# Fitting a minibinder to a DUF2059 protein

An arginine reaches out from a helix of the target, a DUF2059 domain-containing protein from Pseudomonadota, and meets a 94-residue minibinder through a salt bridge, a hydrogen bond and side-chain packing. All structures and binding changes described here are computed, not measured.

Target sequence: MRSLSTPVAAVLLGIMLAAPAHAAPGTWDHAANIKDAAQRLAKLHKREGSTGVLKFLDACYRTHMLASDFSKGLESCMAQDYMHTQVLATIYSKLPPERLQRLGAPSPQRIADAMSTRFVAAFTQYKVSVADGEDFKKLVDTHGFPVFIKAVFPKGTPAEADAGKPDAGKTGGAKSGSEK

Starting binder: KSKIYKKLLEEFKEEGELDGLSKETLKKIEDLVDEFDDLADDLDEEEKEKNRRLLSNLIKIMVGVDADMPYDSNGKFEKEEKKKLKKFFNGDDD

Co-folded model of the target and the binder:
Amino acid sequence: MRSLSTPVAAVLLGIMLAAPAHAAPGTWDHAANIKDAAQRLAKLHKREGSTGVLKFLDACYRTHMLASDFSKGLESCMAQDYMHTQVLATIYSKLPPERLQRLGAPSPQRIADAMSTRFVAAFTQYKVSVADGEDFKKLVDTHGFPVFIKAVFPKGTPAEADAGKPDAGKTGGAKSGSEK
Amino acid sequence: KSKIYKKLLEEFKEEGELDGLSKETLKKIEDLVDEFDDLADDLDEEEKEKNRRLLSNLIKIMVGVDADMPYDSNGKFEKEEKKKLKKFFNGDDD
């Protein structure tokens, strides 16, 4: 961390503010965009489930990665990907191993690695720093994930006291499919 | 009839990056590579390199999304797994 012991507050202050916006590219309200993305994801997941979400994400990235700049749309894709991946990994981690094998489901580690690959590809293309990528995840955790998780697990909110991140129910493999 | 980007696809295959990929996703990747090669004759070298990086990133994303899907079990697991997981994977539209 470079010390700014030199008090250069005037123009540099404006530039410093733009740098965080540039590092999380775009001038839109990121928190609002992420919240809207979570709401749309929740509706899609309710209608089409995780199968529909994964097909949507493929198309979403292919559309928005063609843009010259990191876009509001790509931010939405990545927020939705992050939120869904966390829930998907949690569901797979809660299923009995024999159920995972019959489903042909990837391990939670493979899911995490695959999302990392997608995020690295997108952030590298638009020169988003590692630090800004971590800040993006914090924004999604704060503004998007609570909306999505409540929609996926509305009954008894398995997020009851211990749902830090998508640990919705212990046997949540059927997720809320068993009655909930 | 450029084949510049087909060579990139072969590099992915040789490194094992496409191992275990679904046939559907592999076909989408092959079609995307063909589209990029169809446009390559109209590009200068800088544009070709930009498109190479873009295509590489798109392939990585498509492989990564494919990795999150369960195996296609439509015929093999429908009866039991669908009933137990149907809301999560297929949605609430009874």
């Amino acid at each position: 961390m470079r010390s700014l012991s030199t008090p250069v507050a005037a123009v540099l202050l404006g530039i410093m503010l733009a740098a965080p916006a540039h590092a999380a590219p775009g001038t839109w309200d990121h928190a609002a965009n992420i919240k809207d993305a979570a709401q749309r994801l929740a509706k899609l997941h309710k209608r089409e489930g995780s199968t529909g979400v994964l097909k949507f994400l493929d198309a979403c990235y292919r559309t928005h990665m063609l843009a010259s700049d990191f876009s509001k749309g790509l931010e939405s894709c990545m927020a939705q990907d992050y939120m869904h991946t966390q829930v998907l990994a949690t569901i797979y981690s809660k299923l009995p191993p024999e159920r995972l094998q019959r489903l042909g489901a990837p391990s939670p580690q493979r899911i995490a690695d695959a999302m990392s690959t997608r995020f690295v590809a997108a952030f590298t293309q638009y020169k988003v720093s590692v630090a800004d990528g971590e800040d993006f995840k914090k924004l999604v955790d704060t503004h998007g994930f609570p909306v999505f998780i409540k929609a996926v697990f509305p009954k008894g909110t398995p997020a009851e006291a211990d749902a830090g991140k998508p640990d919705a129910g212990k046997t949540g493999g059927a997720k809320s499919g068993s009655e909930k | 009839k450029s084949k510049i980007y087909k060579k990139l696809l072969e590099e992915f295959k040789e490194e094992g990056e496409l191992d275990g990929l679904s046939k559907e996703t592999l076909k989408k990747i092959e079609d995307l590579v063909d589209e990029f090669d169809d446009l390559a004759d109209d590009l200068d070298e800088e544009e070709k390199e930009k498109n190479r990086r873009l295509l590489s990133n798109l392939i990585k994303i498509m492989v990564g999304v494919d990795a999150d899907m369960p195996y296609d079990s439509n015929g093999k697991f429908e009866k039991e797994e669908k009933k137990k997981l149907k809301k999560f994977f297929n949605g609430d539209d009874d």

That arginine is target R118, and it faces the binder's third helix. A loop then leads to the binder's fourth helix, which lies against target H45, S50, I91 and Y92. Each variant is compared with the current lead, initially the starting binder.

## Helix 3, the loop and the tail

With A67D, in helix 3, the binder is predicted to be far looser than the current lead. Binder A67 only grazes target P106 and R110, and the variant cannot be placed reliably. Aspartate might seem a good partner for arginine, but there may be too little room for it.

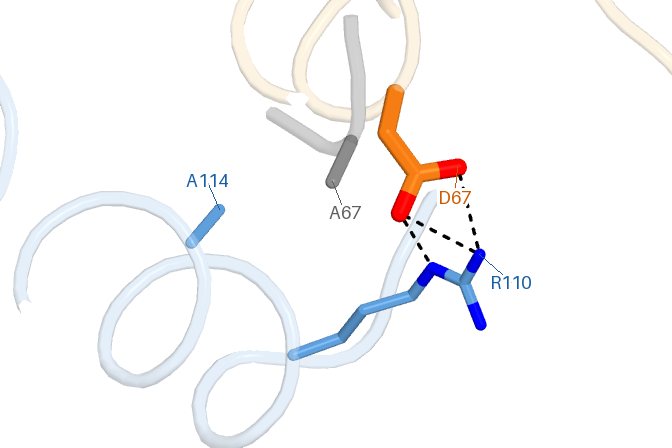
A67D near target R110 and A114, with the old side chain gray, the new one orange and target residues blue. Throughout, dashed lines are the polar contacts of just the one model drawn; the text follows the consensus of the predictions, so the two can differ.

The variant combining P70T and L85H shows reduced predicted binding. Binder P70, in the loop, rests on target L103, while L85 in helix 4 has no stable partner. No dependable pose emerges. Losing proline's rigidity could matter, but the edits cannot be separated.

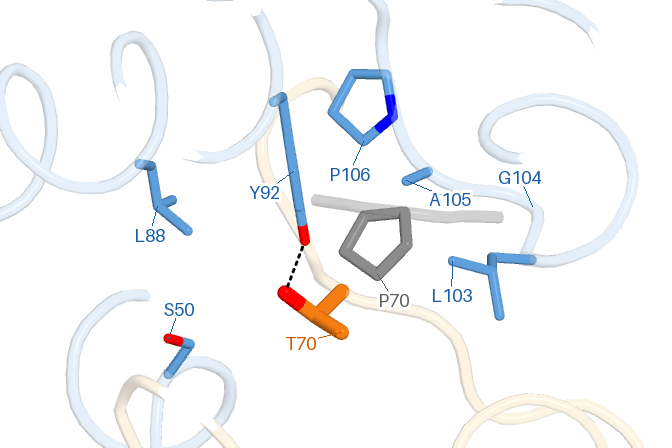
P70T among target Y92, L103, G104 and P106.

The D93A edit, in the tail, lowers computed affinity. Binder D93 merely brushes target R47, and the variant's placement is uncertain. A lost charge attraction is possible, though so faint a contact explains little.

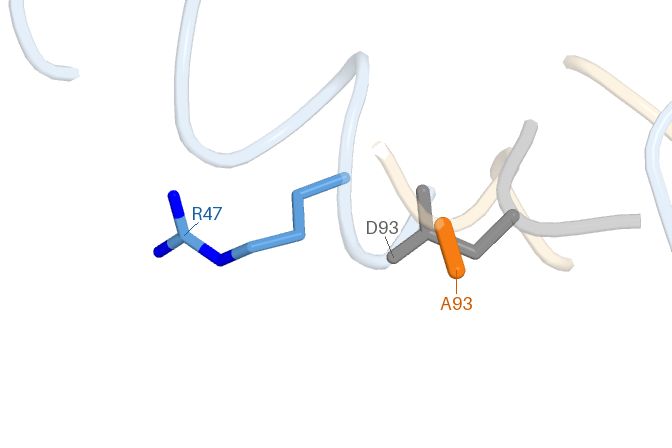
D93A beside target R47.

V65N is expected to bind more loosely than the current lead. From helix 3, valine sits against target L54 and R118; with asparagine, no clear binding mode remains. A polar amide probably suits leucine and the arginine's hydrocarbon stem poorly.

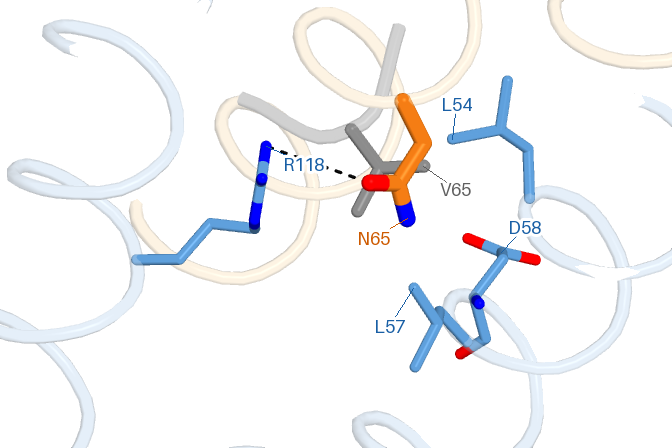
V65N with target L54, D58 and R118.

The D68W variant shows weaker modelled binding. Binder D68, also in helix 3, forms the salt bridge with target R118 and touches target L54 and L88. Tryptophan removes the charge and adds bulk, either of which could explain why the variant docks unconvincingly.

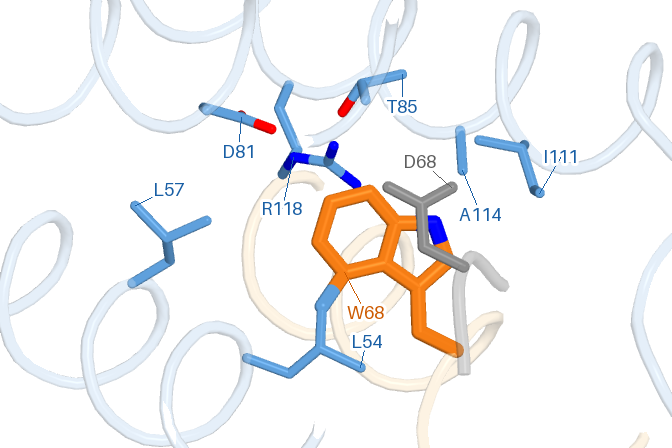
D68W with target L54, I111 and R118.

I61Y sharply reduces predicted affinity. This helix 3 isoleucine nestles among target Y61, M65, R118 and A121. The variant has no trustworthy pose, suggesting that the hollow cannot take a longer, hydroxyl-tipped ring.

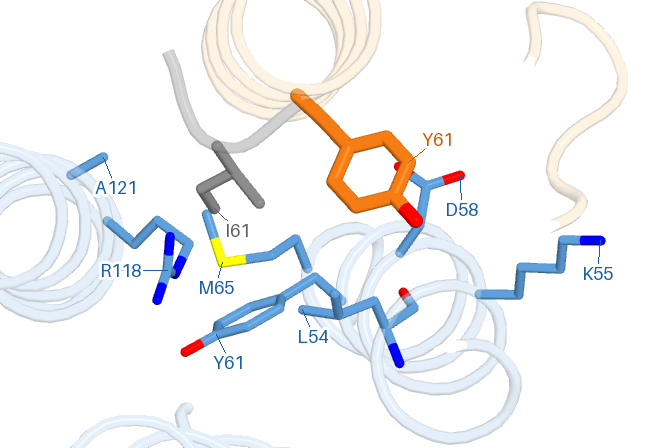
I61Y laid onto the earlier pose, among target Y61, M65, R118 and A121.

With N57L, the binder is computed to be much looser. Binder N57, a turn earlier, lies on target A121 and hydrogen-bonds to target Q125. Leucine's side chain cannot make that bond, a plausible reason for the variant's uncertain placement.

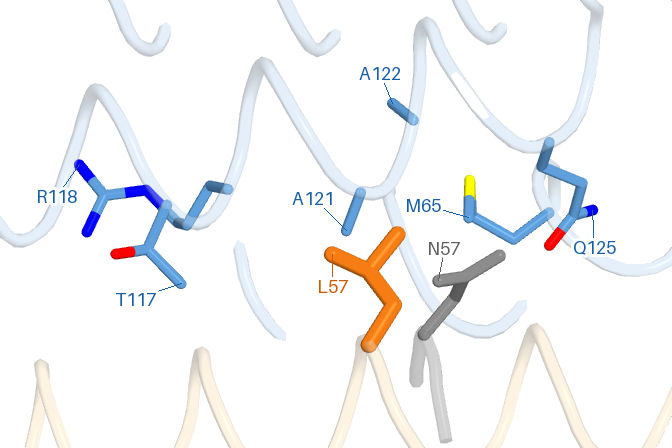
N57L laid onto the earlier pose, near target A121 and Q125.

The M69G variant shows reduced predicted binding. The loop methionine covers target L54, whereas the glycine variant finds no settled pose. Glycine removes a nonpolar side chain and frees the backbone, and either may be costly.

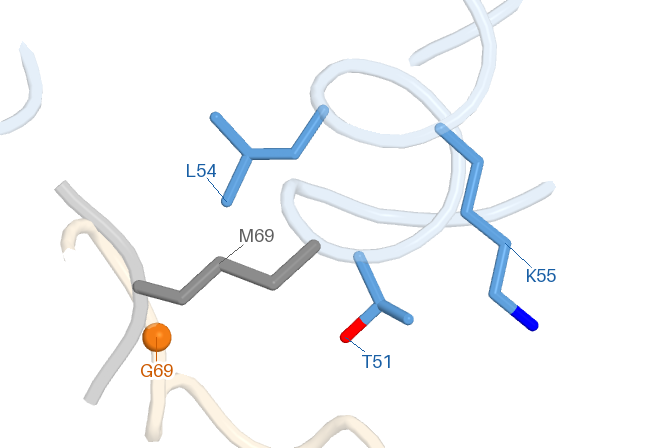
M69G beside target T51, L54 and K55.

M62N lowers modelled affinity. Binder M62, in helix 3, lies along target R62, and the variant yields no reliable complex. Short, polar asparagine probably cannot reproduce that packing. The starting binder remains the current lead.

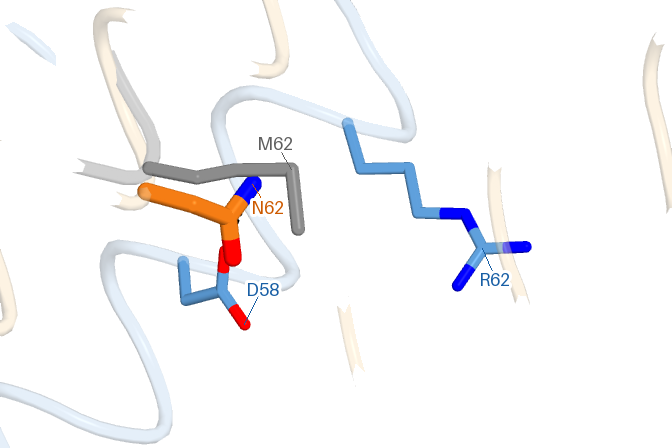
M62N near target D58 and R62.

## Where loop meets backbone

With Y71K, the binder is predicted to be far tighter, and it becomes the current lead. The loop tyrosine rests on target G104 and shares a backbone hydrogen bond with it; lysine makes backbone bonds to both target L103 and G104. In helix 3, binder L54 gains contact with target Q125, and binder I61 with target A122. Since the bonds involve main-chain atoms, the benefit may come from a better-seated loop rather than from the charge.

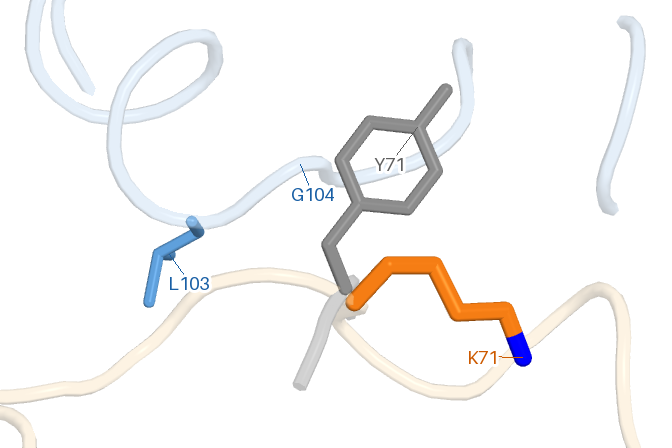
Y71K beside target L103 and G104.

## Helix 4 and the interface edges

The variant pairing F89A with D92E shows improved predicted binding, and both edits are carried forward. Binder F89, in helix 4, touches target S50, L88 and Y92, and its backbone bonds to target S50 and T51. Alanine only skims target F153, P154 and K155. In the tail, binder D92 has a backbone bond to target K46, while E92 has no lasting partner.

These local losses come with a shift in pose. Binder F88 leaves target H45 and S50, binder F77 reaches target Y92, and binder E78 and E81 hydrogen-bond to target T51 and the S50 backbone, respectively. The new arrangement seems to repay the losses, though neither edit can be credited alone.

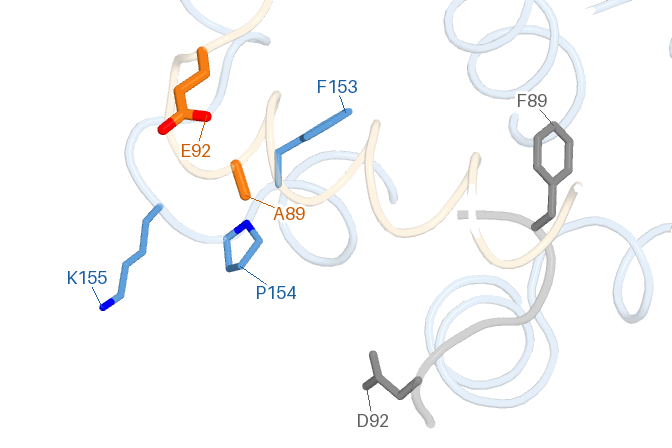
F89A and D92E, with the old binder laid onto the new pose, near target F153, P154 and K155.

F88H is about neutral for computed affinity and is not kept. In the shifted pose, binder F88 lies against target T90, K94, F153 and P158. Histidine holds none of these steadily, and binder K84 also loses its packing against target K94. These contacts apparently contribute little.

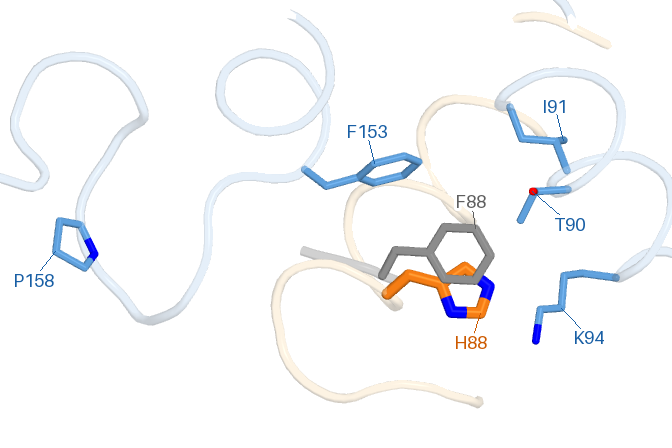
F88H among target T90, K94, F153 and P158.

A67Y is expected to leave the binder far looser than the current lead. Alanine just reaches target P106, while tyrosine leans on target R110. Binder F77 and A89 gain packing on target I91 and F153, respectively, but binder I61 loses target A122 and binder F88 loses target P158. Since aspartate also fares badly here, position 67 probably needs to stay small for helix 3 to seat well.

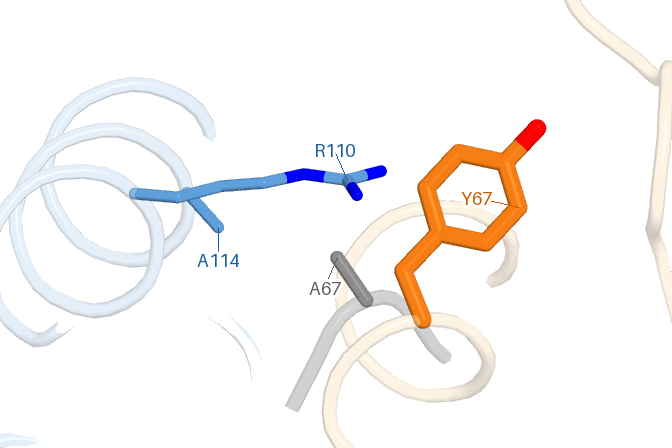
A67Y near target R110 and A114.

The K84L variant shows stronger modelled binding and becomes the current lead. In helix 4, lysine touches target K94 and L95 and hydrogen-bonds to the K94 backbone. Leucine instead lies against target I91 and K94. Binder K71 gains packing on target G104 and binder F77 on target I91, while binder D68 loses target I111 and binder L85 loses target I91. A nonpolar side chain plausibly suits this surface better, and it removes a positive charge beside the target's lysine.

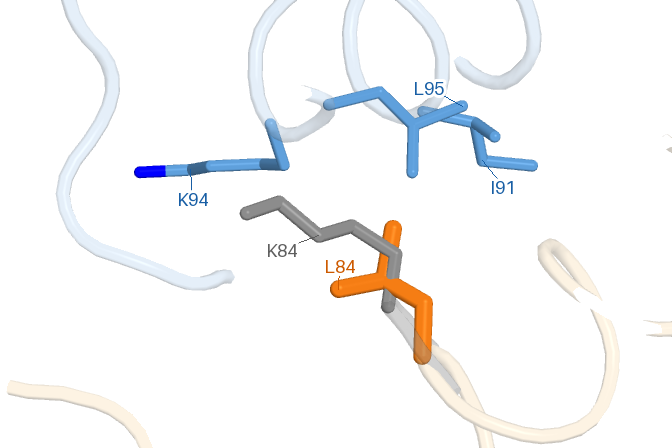
K84L with target I91, K94 and L95.

## Helix 3 and the loop together

Combining N57L with K71D reduces predicted affinity, so neither edit is kept. Binder L57 touches target A121 and Q125 but lacks the hydrogen bond. Binder D71 keeps the backbone bond to target L103 and lets go of G104. Binder I61 and E78 also lose target A122 and T51, respectively, and new packing by binder F36, D68 and L85 evidently does not compensate. The earlier N57L result makes that edit a suspect, but its share here is unresolved.

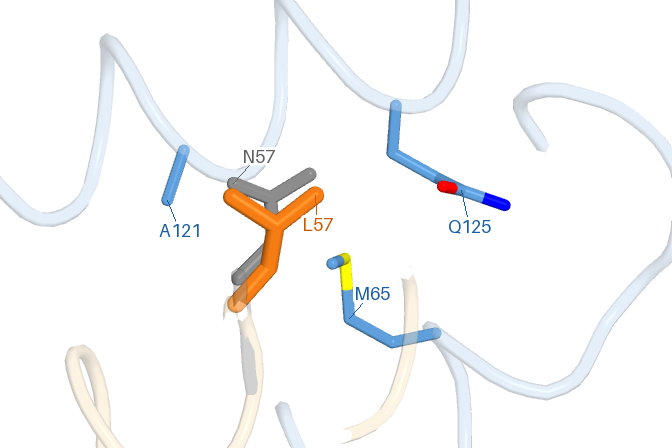
N57L near target M65, A121 and Q125.

## The whole interface

The best design carries Y71K, K84L, F89A and D92E. It has a confidently modelled interface and is predicted to bind far better than the start.

Final binder: KSKIYKKLLEEFKEEGELDGLSKETLKKIEDLVDEFDDLADDLDEEEKEKNRRLLSNLIKIMVGVDADMPKDSNGKFEKEEKKLLKKFANGEDD

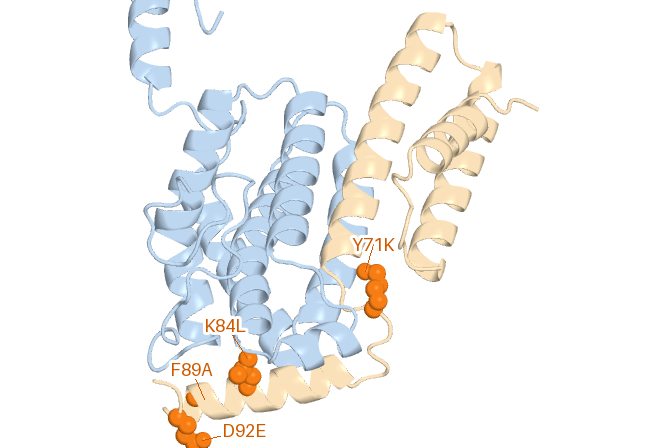
The final complex, with the target pale blue, the binder pale orange and side chains that differ from the start as orange spheres.

The predictions favor a binder whose third helix offers aspartate at 68 to target R118 and a hydrogen-bonding asparagine at 57 to target Q125. Around these, they favor nonpolar side chains at binder positions 61, 62, 65 and 69, facing target L54, Y61, R62 and M65, and a small residue at 67. In the binder's loop, lysine at 71 does best, with backbone bonds to target L103 and G104.

On helix 4, they favor leucine at 84 and the pose that accompanies F89A with D92E, where binder F77, E78 and E81 engage the surface around target S50 and T51. Binder position 88 tolerates histidine. The changes to avoid are extra bulk at 61 or 67, an acid at 67, a large uncharged ring at 68, and asparagine or glycine in place of the nonpolar contacts.